# Fitting a nanobody to a Panacea domain

Aromatic side chains on a helix need a partner that fits closely around them, while acidic side chains and exposed backbone in a loop need polar company. This site on a Panacea domain-containing protein from Cyanophyceae sets the two side by side, and a 123-residue nanobody has to suit both.

Target sequence: MTTITTVTTASQLADYYIRFANDVGSYLSNHKLQKLLYYAQAWYLAFEDTPLFDEDFEAWVHGPTIPALFYEYKEQFDWKPILKEV

Starting nanobody: QVQLVESGGGLVQAGGSLRLSCAASGSISDYGVFGWYRQAPGKERELVAAILSDGGSQYADSVKGRFTISRDNAKNTVYLQMNSLKPEDTAVYYCNFKDISGYRYYSGYYKYWGKGTPVTVSS

Folding the sequences together gives this model.
């Protein structure tokens, strides 16, 4: 099995998206976060011919989802925005 | 396994149009990106256009406004409408699919290429 080295991880990019949104007074739900990660990976793959991160998406009811990140923010996803301390 | 078969290439005069097709067969994931790439002699392969299953698309700057990528999800077919063709568009055009789902590590590969369809634009 070959380990792929990537520019970042999905967790690091998620942290960046959440902190950036919170810094400008905005909020991300778990669902919206997953969509942003999906688009980031898809377009990076198209333009750079290598994945931006190596975590996999699964097909869930609400769209493509990285399970480890979903469970990290599960309480926030249900009914509340994700908030992180800076 | 995914197989991609391109068609629609050929010889066309500058200013003309061609429509390329890419028929995808096999185990196509719901999550991935189809792309058209091209490689001219002596040059590296470059992205021309890409499309997601929701219809979202992106284009190389050199083809914006002239080329349109589209897909028919029911037929698993992707198209590239090429208008206002220039001699600089002469290349072999390749269809590509990159799988984003959780099965990419099964065989150590997550991308699939067609064999290519040549396009020649004469002045």
């Amino acid at each position: 099995m070959t380990t792929i080295t990537t520019v970042t991880t999905a967790s690091q990019l998620a942290d960046y998206y959440i902190r950036f949104a919170n810094d400008v007074g905005s909020y991300l739900s778990n669902h919206k976060l997953q969509k942003l990660l999906y688009y980031a990976q898809a377009w990076y793959l198209a333009f750079e011919d290598t994945p931006l991160f190596d975590e996999d998406f699964e097909a869930w009811v609400h769209g493509p989802t990285i399970p480890a990140l979903f469970y990290e923010y599960k309480e926030q996803f249900d009914w509340k925005p994700i908030l992180k301390e800076v | 396994q995914v197989q991609l078969v391109e068609s629609g290439g050929g010889l066309v005069q500058a200013g003309g149009s061609l429509r390329l097709s890419c028929a995808a067969s096999g185990s196509i994931s719901d999550y991935g990106v189809f792309g058209w790439y091209r490689q001219a002699p002596g040059k590296e392969r470059e992205l021309v256009a890409a499309i997601l299953s929701d219809g979202g698309s992106q284009y190389a700057d050199s083809v914006k406004g002239r080329f349109t990528i589209s897909r028919d999800n029911a037929k698993n077919t992707v198209y590239l409408q090429m208008n206002s063709l220039k001699p600089e568009d002469t290349a072999v055009y390749y269809c590509n699919f990159k799988d984003i789902s959780g099965y990419r590590y099964y065989s150590g590969y997550y991308k699939y290429w067609g064999k290519g369809t040549p396009v020649t634009v004469s002045s």

The target's helical face presents Y38, Y39, A42, W43, L45 and F47, and the following loop carries D49, D56 and F57. Numbering is sequential along each chain, with no antibody scheme applied. Every structure and outcome here is computed rather than measured. Each mutant is built on the best nanobody so far, the parent sequence, and compared with it.

## L52F and K111R

The binder's L52, in CDR2, rests against target Y39, A42 and W43, while K111, in CDR3, forms a salt bridge with target D49 and hydrogen-bonds to its backbone. Predicted affinity after L52F and K111R falls far below that of the parent sequence. The mutant cannot be placed reliably on the target, so contacts offer no explanation.

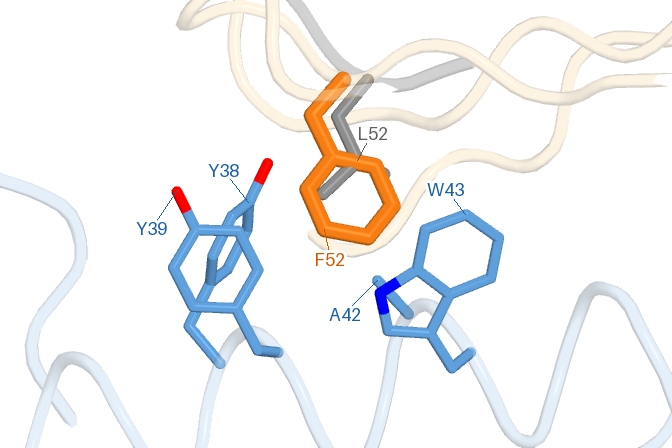
L52F beside target Y39, A42 and W43, with the old side chain gray, the new one orange and target residues blue. The close-ups each come from a single predicted structure, whose polar contacts are dashed; the text follows the consensus of the predictions, so the two can differ.

## L52Y and G102K

L52Y replaces the same helix-facing leucine, and G102K replaces a CDR3 glycine that grazes target D56 and F57. The computed effect on binding is severely detrimental. Again no trustworthy pose emerges, and neither substitution can be blamed alone.

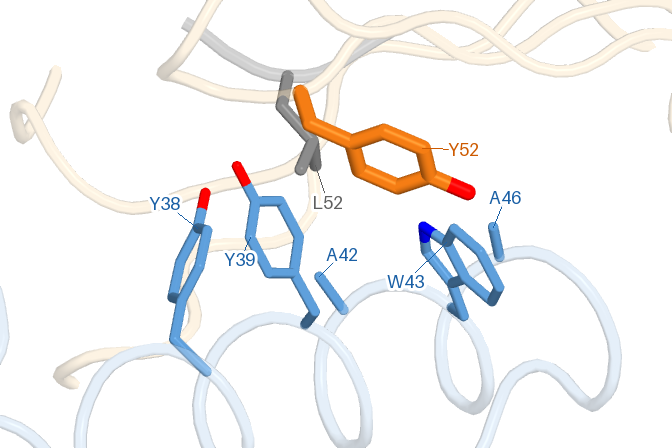
L52Y beside target Y38, Y39, A42 and W43.

## S101T

In CDR3, S101 only brushes target D56 and F57. With threonine there, the modelled hold tightens, and S101T is carried forward. T101 still just skims target F57, so its contacts do not explain the gain, though its branched side chain may steady the loop.

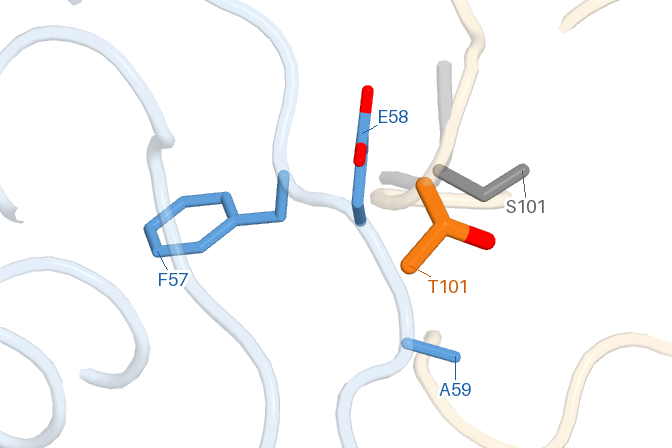
S101T near target F57, E58 and A59.

## Q58Y and G102H

The binder's Q58, in CDR2, lies against target W43 and F47, and G102 now shares a backbone hydrogen bond with target F57. When Q58Y and G102H are introduced, the predicted complex is weaker. Y58 keeps the same neighbors, but H102 loses the bond, perhaps because it depends on glycine's flexibility.

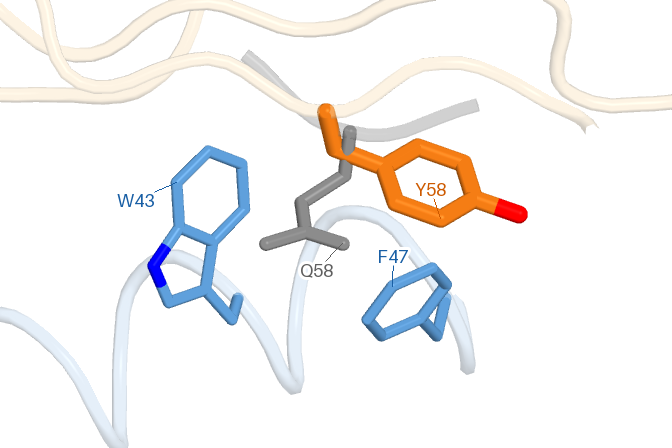
Q58Y beside target W43 and F47.

## Y31F and Y59S

Y31, in CDR1, sits against target Y38, A59 and P64, while the binder's Y59 has no lasting contact. The Y31F and Y59S mutant is predicted to bind about as well as the parent sequence, which stays. F31 keeps those partners and adds target G63, suggesting that the hydroxyl is dispensable.

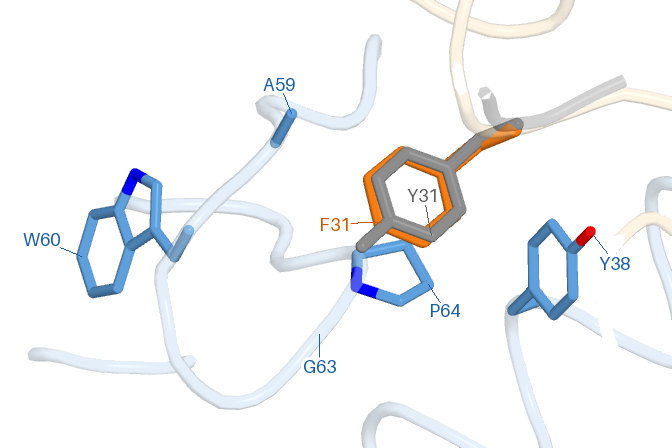
Y31F among target Y38, A59, G63 and P64.

## Y31I and I100M

Y31I removes that ring from target Y38, A59 and P64, and I100M changes a CDR3 residue touching target Y38, L45 and F57. This mutant performs better in the prediction and becomes the parent sequence.

I31 additionally reaches target F57 and E58. M100 adds target Q41 and A42, plus a backbone hydrogen bond to F57. Flexible methionine may fit better between helix and loop, although either substitution could supply the gain.

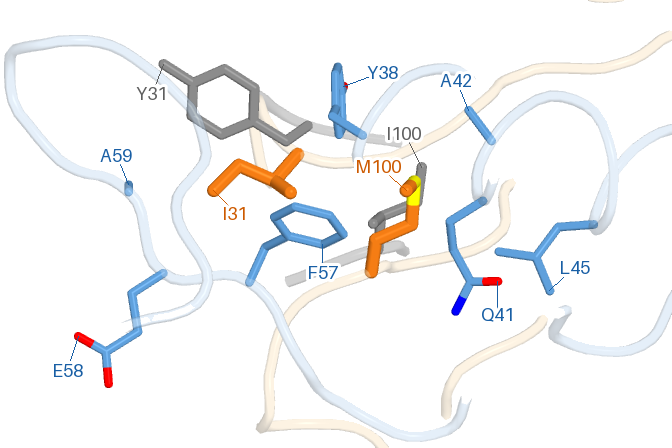
Y31I and I100M with target Y38, Q41, L45 and F57.

## L52E and Y59H

The binder's L52 covers target Y39, A42 and W43, and its Y59 now grazes target F47. Computed affinity after L52E and Y59H stands level with that of the parent sequence, so neither is kept. H59 makes no steady contact. E52 lies along target Y38, Y39 and W43 and hydrogen-bonds to Y38, which may offset the loss of leucine's nonpolar surface.

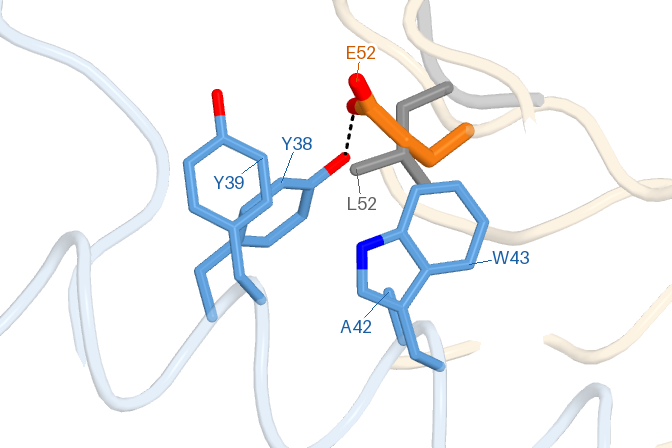
L52E beside target Y38, Y39 and W43.

## T101L

The binder's T101 lightly touches target D56 and F57. The predicted effect of T101L is neutral, and threonine stays. L101 merely brushes target F57 and A59, while the backbone bond to F57 shifts from binder M100 to G102. The larger side chain apparently finds little to bury itself against.

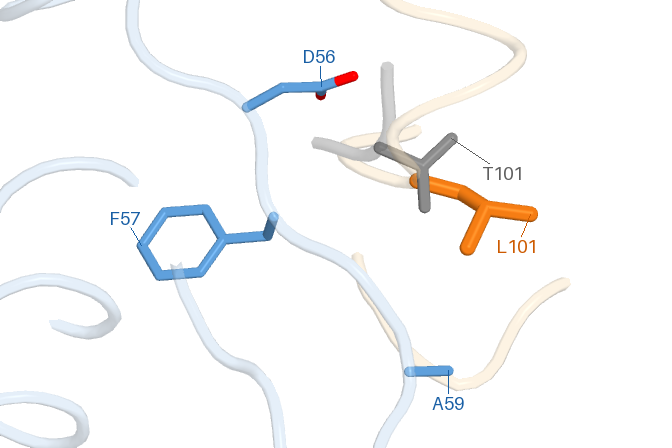
T101L near target D56, F57 and A59.

## L52Y

Here L52Y alone replaces the leucine on target Y39, A42 and W43. The modelled hold loosens. Y52 adds contact with target Y38 and a hydrogen bond to W43, yet the binder's A50 loses touch with W43. The ring may be too bulky to sit comfortably here, whatever contacts it adds.

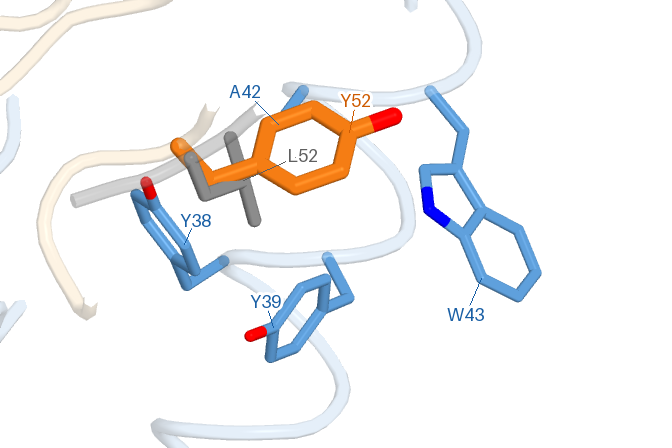
L52Y among target Y38, Y39, A42 and W43.

## D54W and K98L

The binder's D54 hydrogen-bonds to target Y39, while K98 lies on target L45 and forms a salt bridge with D49. With D54W and K98L, the predicted complex is much weaker. W54 reaches target Y38 and H62 through P64, and L98 retains only L45. The new packing probably cannot repay the lost polar interactions.

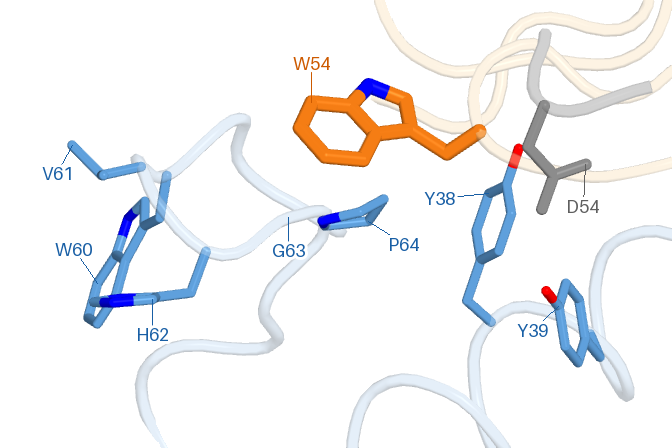
D54W near target Y38, Y39, H62 and P64.

## S57T and M100N

The binder's S57 skims target W43, while M100 spans target Y38, Q41, A42, L45 and F57. In the model, the S57T and M100N mutant looks like a worse binder than the parent sequence. T57 changes little. N100 holds on to target F57 but leaves the helix, probably being too short and polar to fill the space.

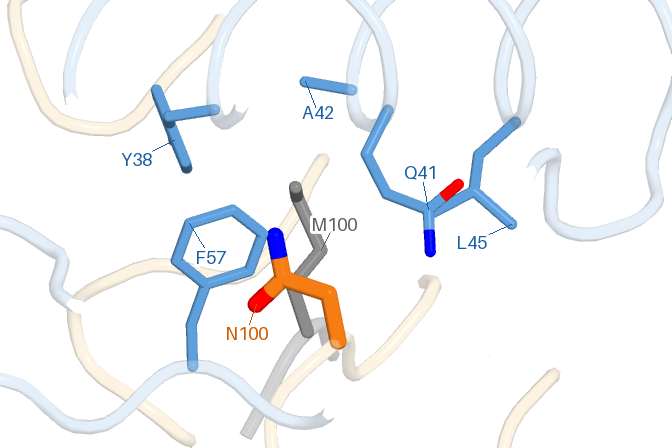
M100N with target Y38, Q41, A42, L45 and F57.

## Y103V and R104K

In CDR3, Y103 has no steady partner and R104 forms a salt bridge with target D56. The Y103V and R104K mutant is predicted to outperform the parent sequence, and both substitutions are carried forward.

V103 settles against target P51 and D54, and K104 also meets that aspartate. The salt bridge gives way to hydrogen bonds from the backbone of binder residues 103 to 105 to target D56. The loop seems to reseat around the carboxylate, a natural partner for backbone amides.

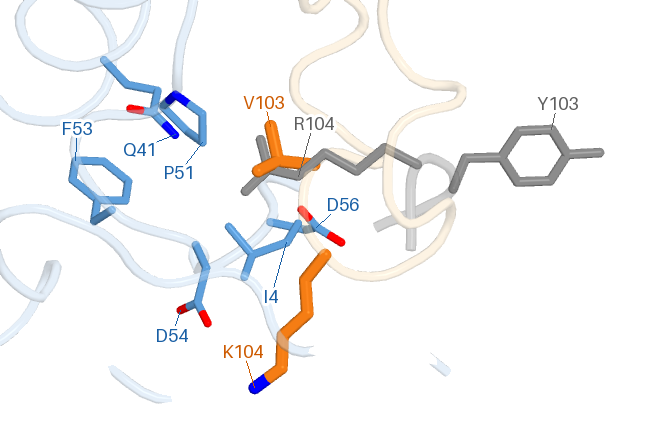
Y103V and R104K near target P51, D54 and D56, with the old binder laid onto the new pose.

## Q58N and Y105S

The binder's Q58 touches target W43 and F47, and Y105 bonds through its backbone to target D56. Expected affinity after Q58N and Y105S matches that of the parent sequence, which stays. N58 still reaches both rings, and S105 adds a side-chain bond to target D56, with no evident net benefit.

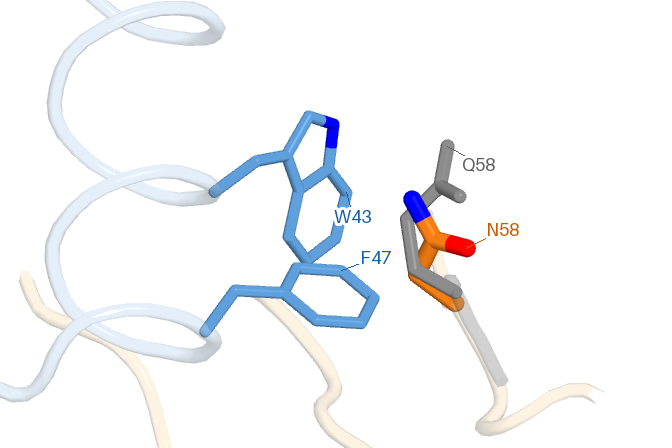
Q58N beside target W43 and F47.

## G56P and Q58N

In CDR2, G56 grazes target W43, while Q58 rests on that ring and target F47. The computed effect of G56P with Q58N is neutral, and neither is kept. N58 preserves its contacts and P56 meets target Y39, but binder A50 leaves target W43, possibly an even trade.

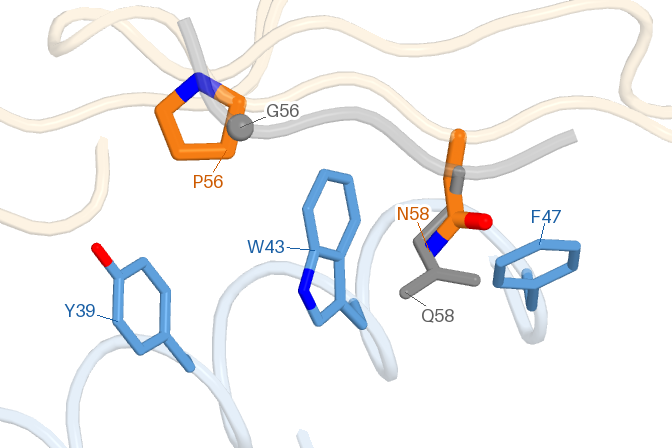
G56P and Q58N with target Y39, W43 and F47.

## L52F and Y110E

The binder's L52 now touches target Y38, Y39, A42 and W43, and Y110 covers target L45 and P51. With L52F and Y110E, the predicted hold is far looser. F52 loses target Y38, E110 finds no stable partner, and binder K104 and Y105 lose their bonds to target D56. Crowding at 52 and lost nonpolar cover at 110 could both contribute.

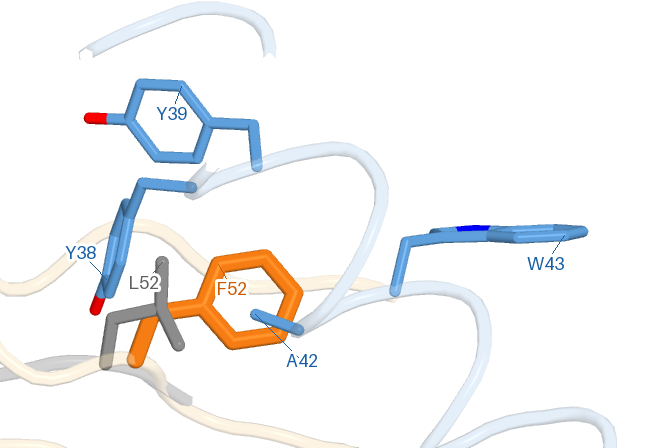
L52F beside target Y38, Y39, A42 and W43.

## G56P

This mutant changes only the glycine that brushes target W43. When G56P is introduced, the modelled complex is about as tight as before, so glycine stays. P56 contacts target Y39 and W43, while binder A50 again loses W43. That alanine contact appears replaceable.

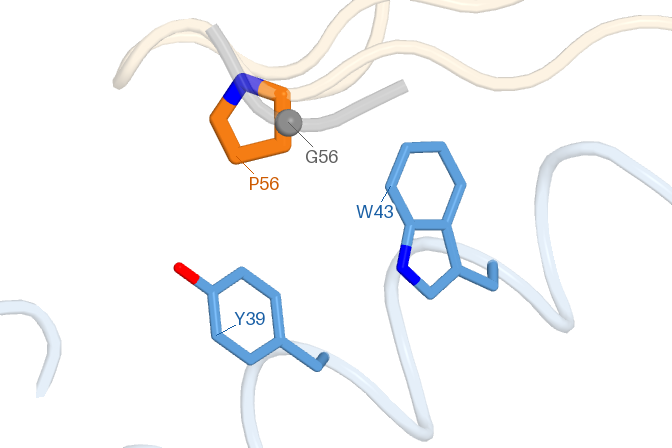
G56P beside target Y39 and W43.

## Y105E and Y110L

The binder's Y105 offers its backbone to target D56, and Y110 lies over target L45 and P51. The Y105E and Y110L mutant looks like a worse binder in the prediction. Neither new residue keeps a steady contact. Glutamate may be repelled by target D56, and leucine may lack the ring's reach.

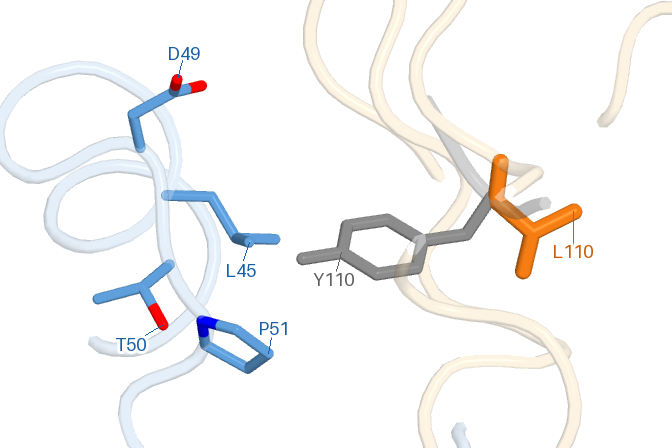
Y110L near target L45, D49 and P51.

## Y105S

Y105S alone alters the residue whose backbone bonds to target D56. It is predicted to perform on par with the parent sequence and is not kept. S105 retains that bond and adds one from its hydroxyl, so the ring seems unnecessary here.

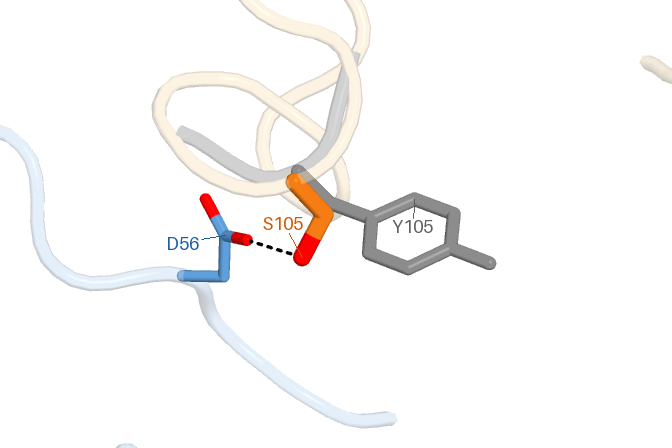
Y105S beside target D56.

## What this target wants from a binder

The best design carries Y31I, I100M, S101T, Y103V and R104K, and its predicted binding is far better than the starting nanobody's.

Final sequence: QVQLVESGGGLVQAGGSLRLSCAASGSISDIGVFGWYRQAPGKERELVAAILSDGGSQYADSVKGRFTISRDNAKNTVYLQMNSLKPEDTAVYYCNFKDMTGVKYYSGYYKYWGKGTPVTVSS

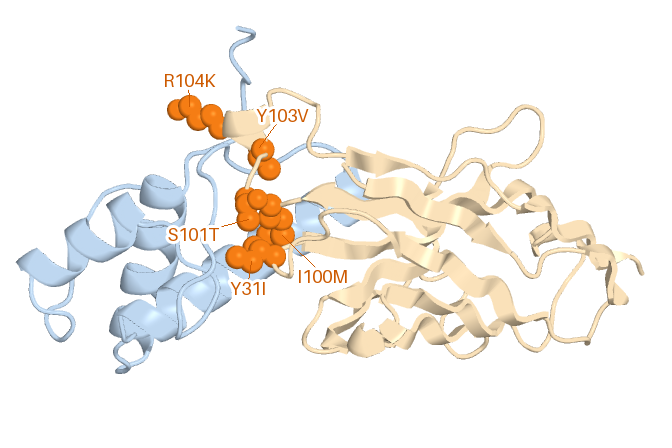
The final complex, with the target pale blue, the binder pale orange and side chains that differ from the start as orange spheres.

Along the target's helix and neighboring loop, the predictions favor fitted nonpolar side chains: isoleucine at binder position 31 together with methionine at 100, leucine at 52 (where glutamate also appears tolerated), and tyrosine at 110 over target L45 and P51.

For the acidic residues, they favor keeping binder K98 and K111 beside target D49, and presenting CDR3 backbone to target D56, as seen with V103 and K104. Threonine is favored at binder position 101 despite little contact.

The predictions disfavor an aromatic ring at binder position 52, most clearly tyrosine. Less certainly, since these substitutions come in pairs, they argue against a short polar residue at 100, a large one at 102, an acid at 105, losing the ring at 110, or trading the polar contacts of binder D54 and K98 for hydrophobic ones.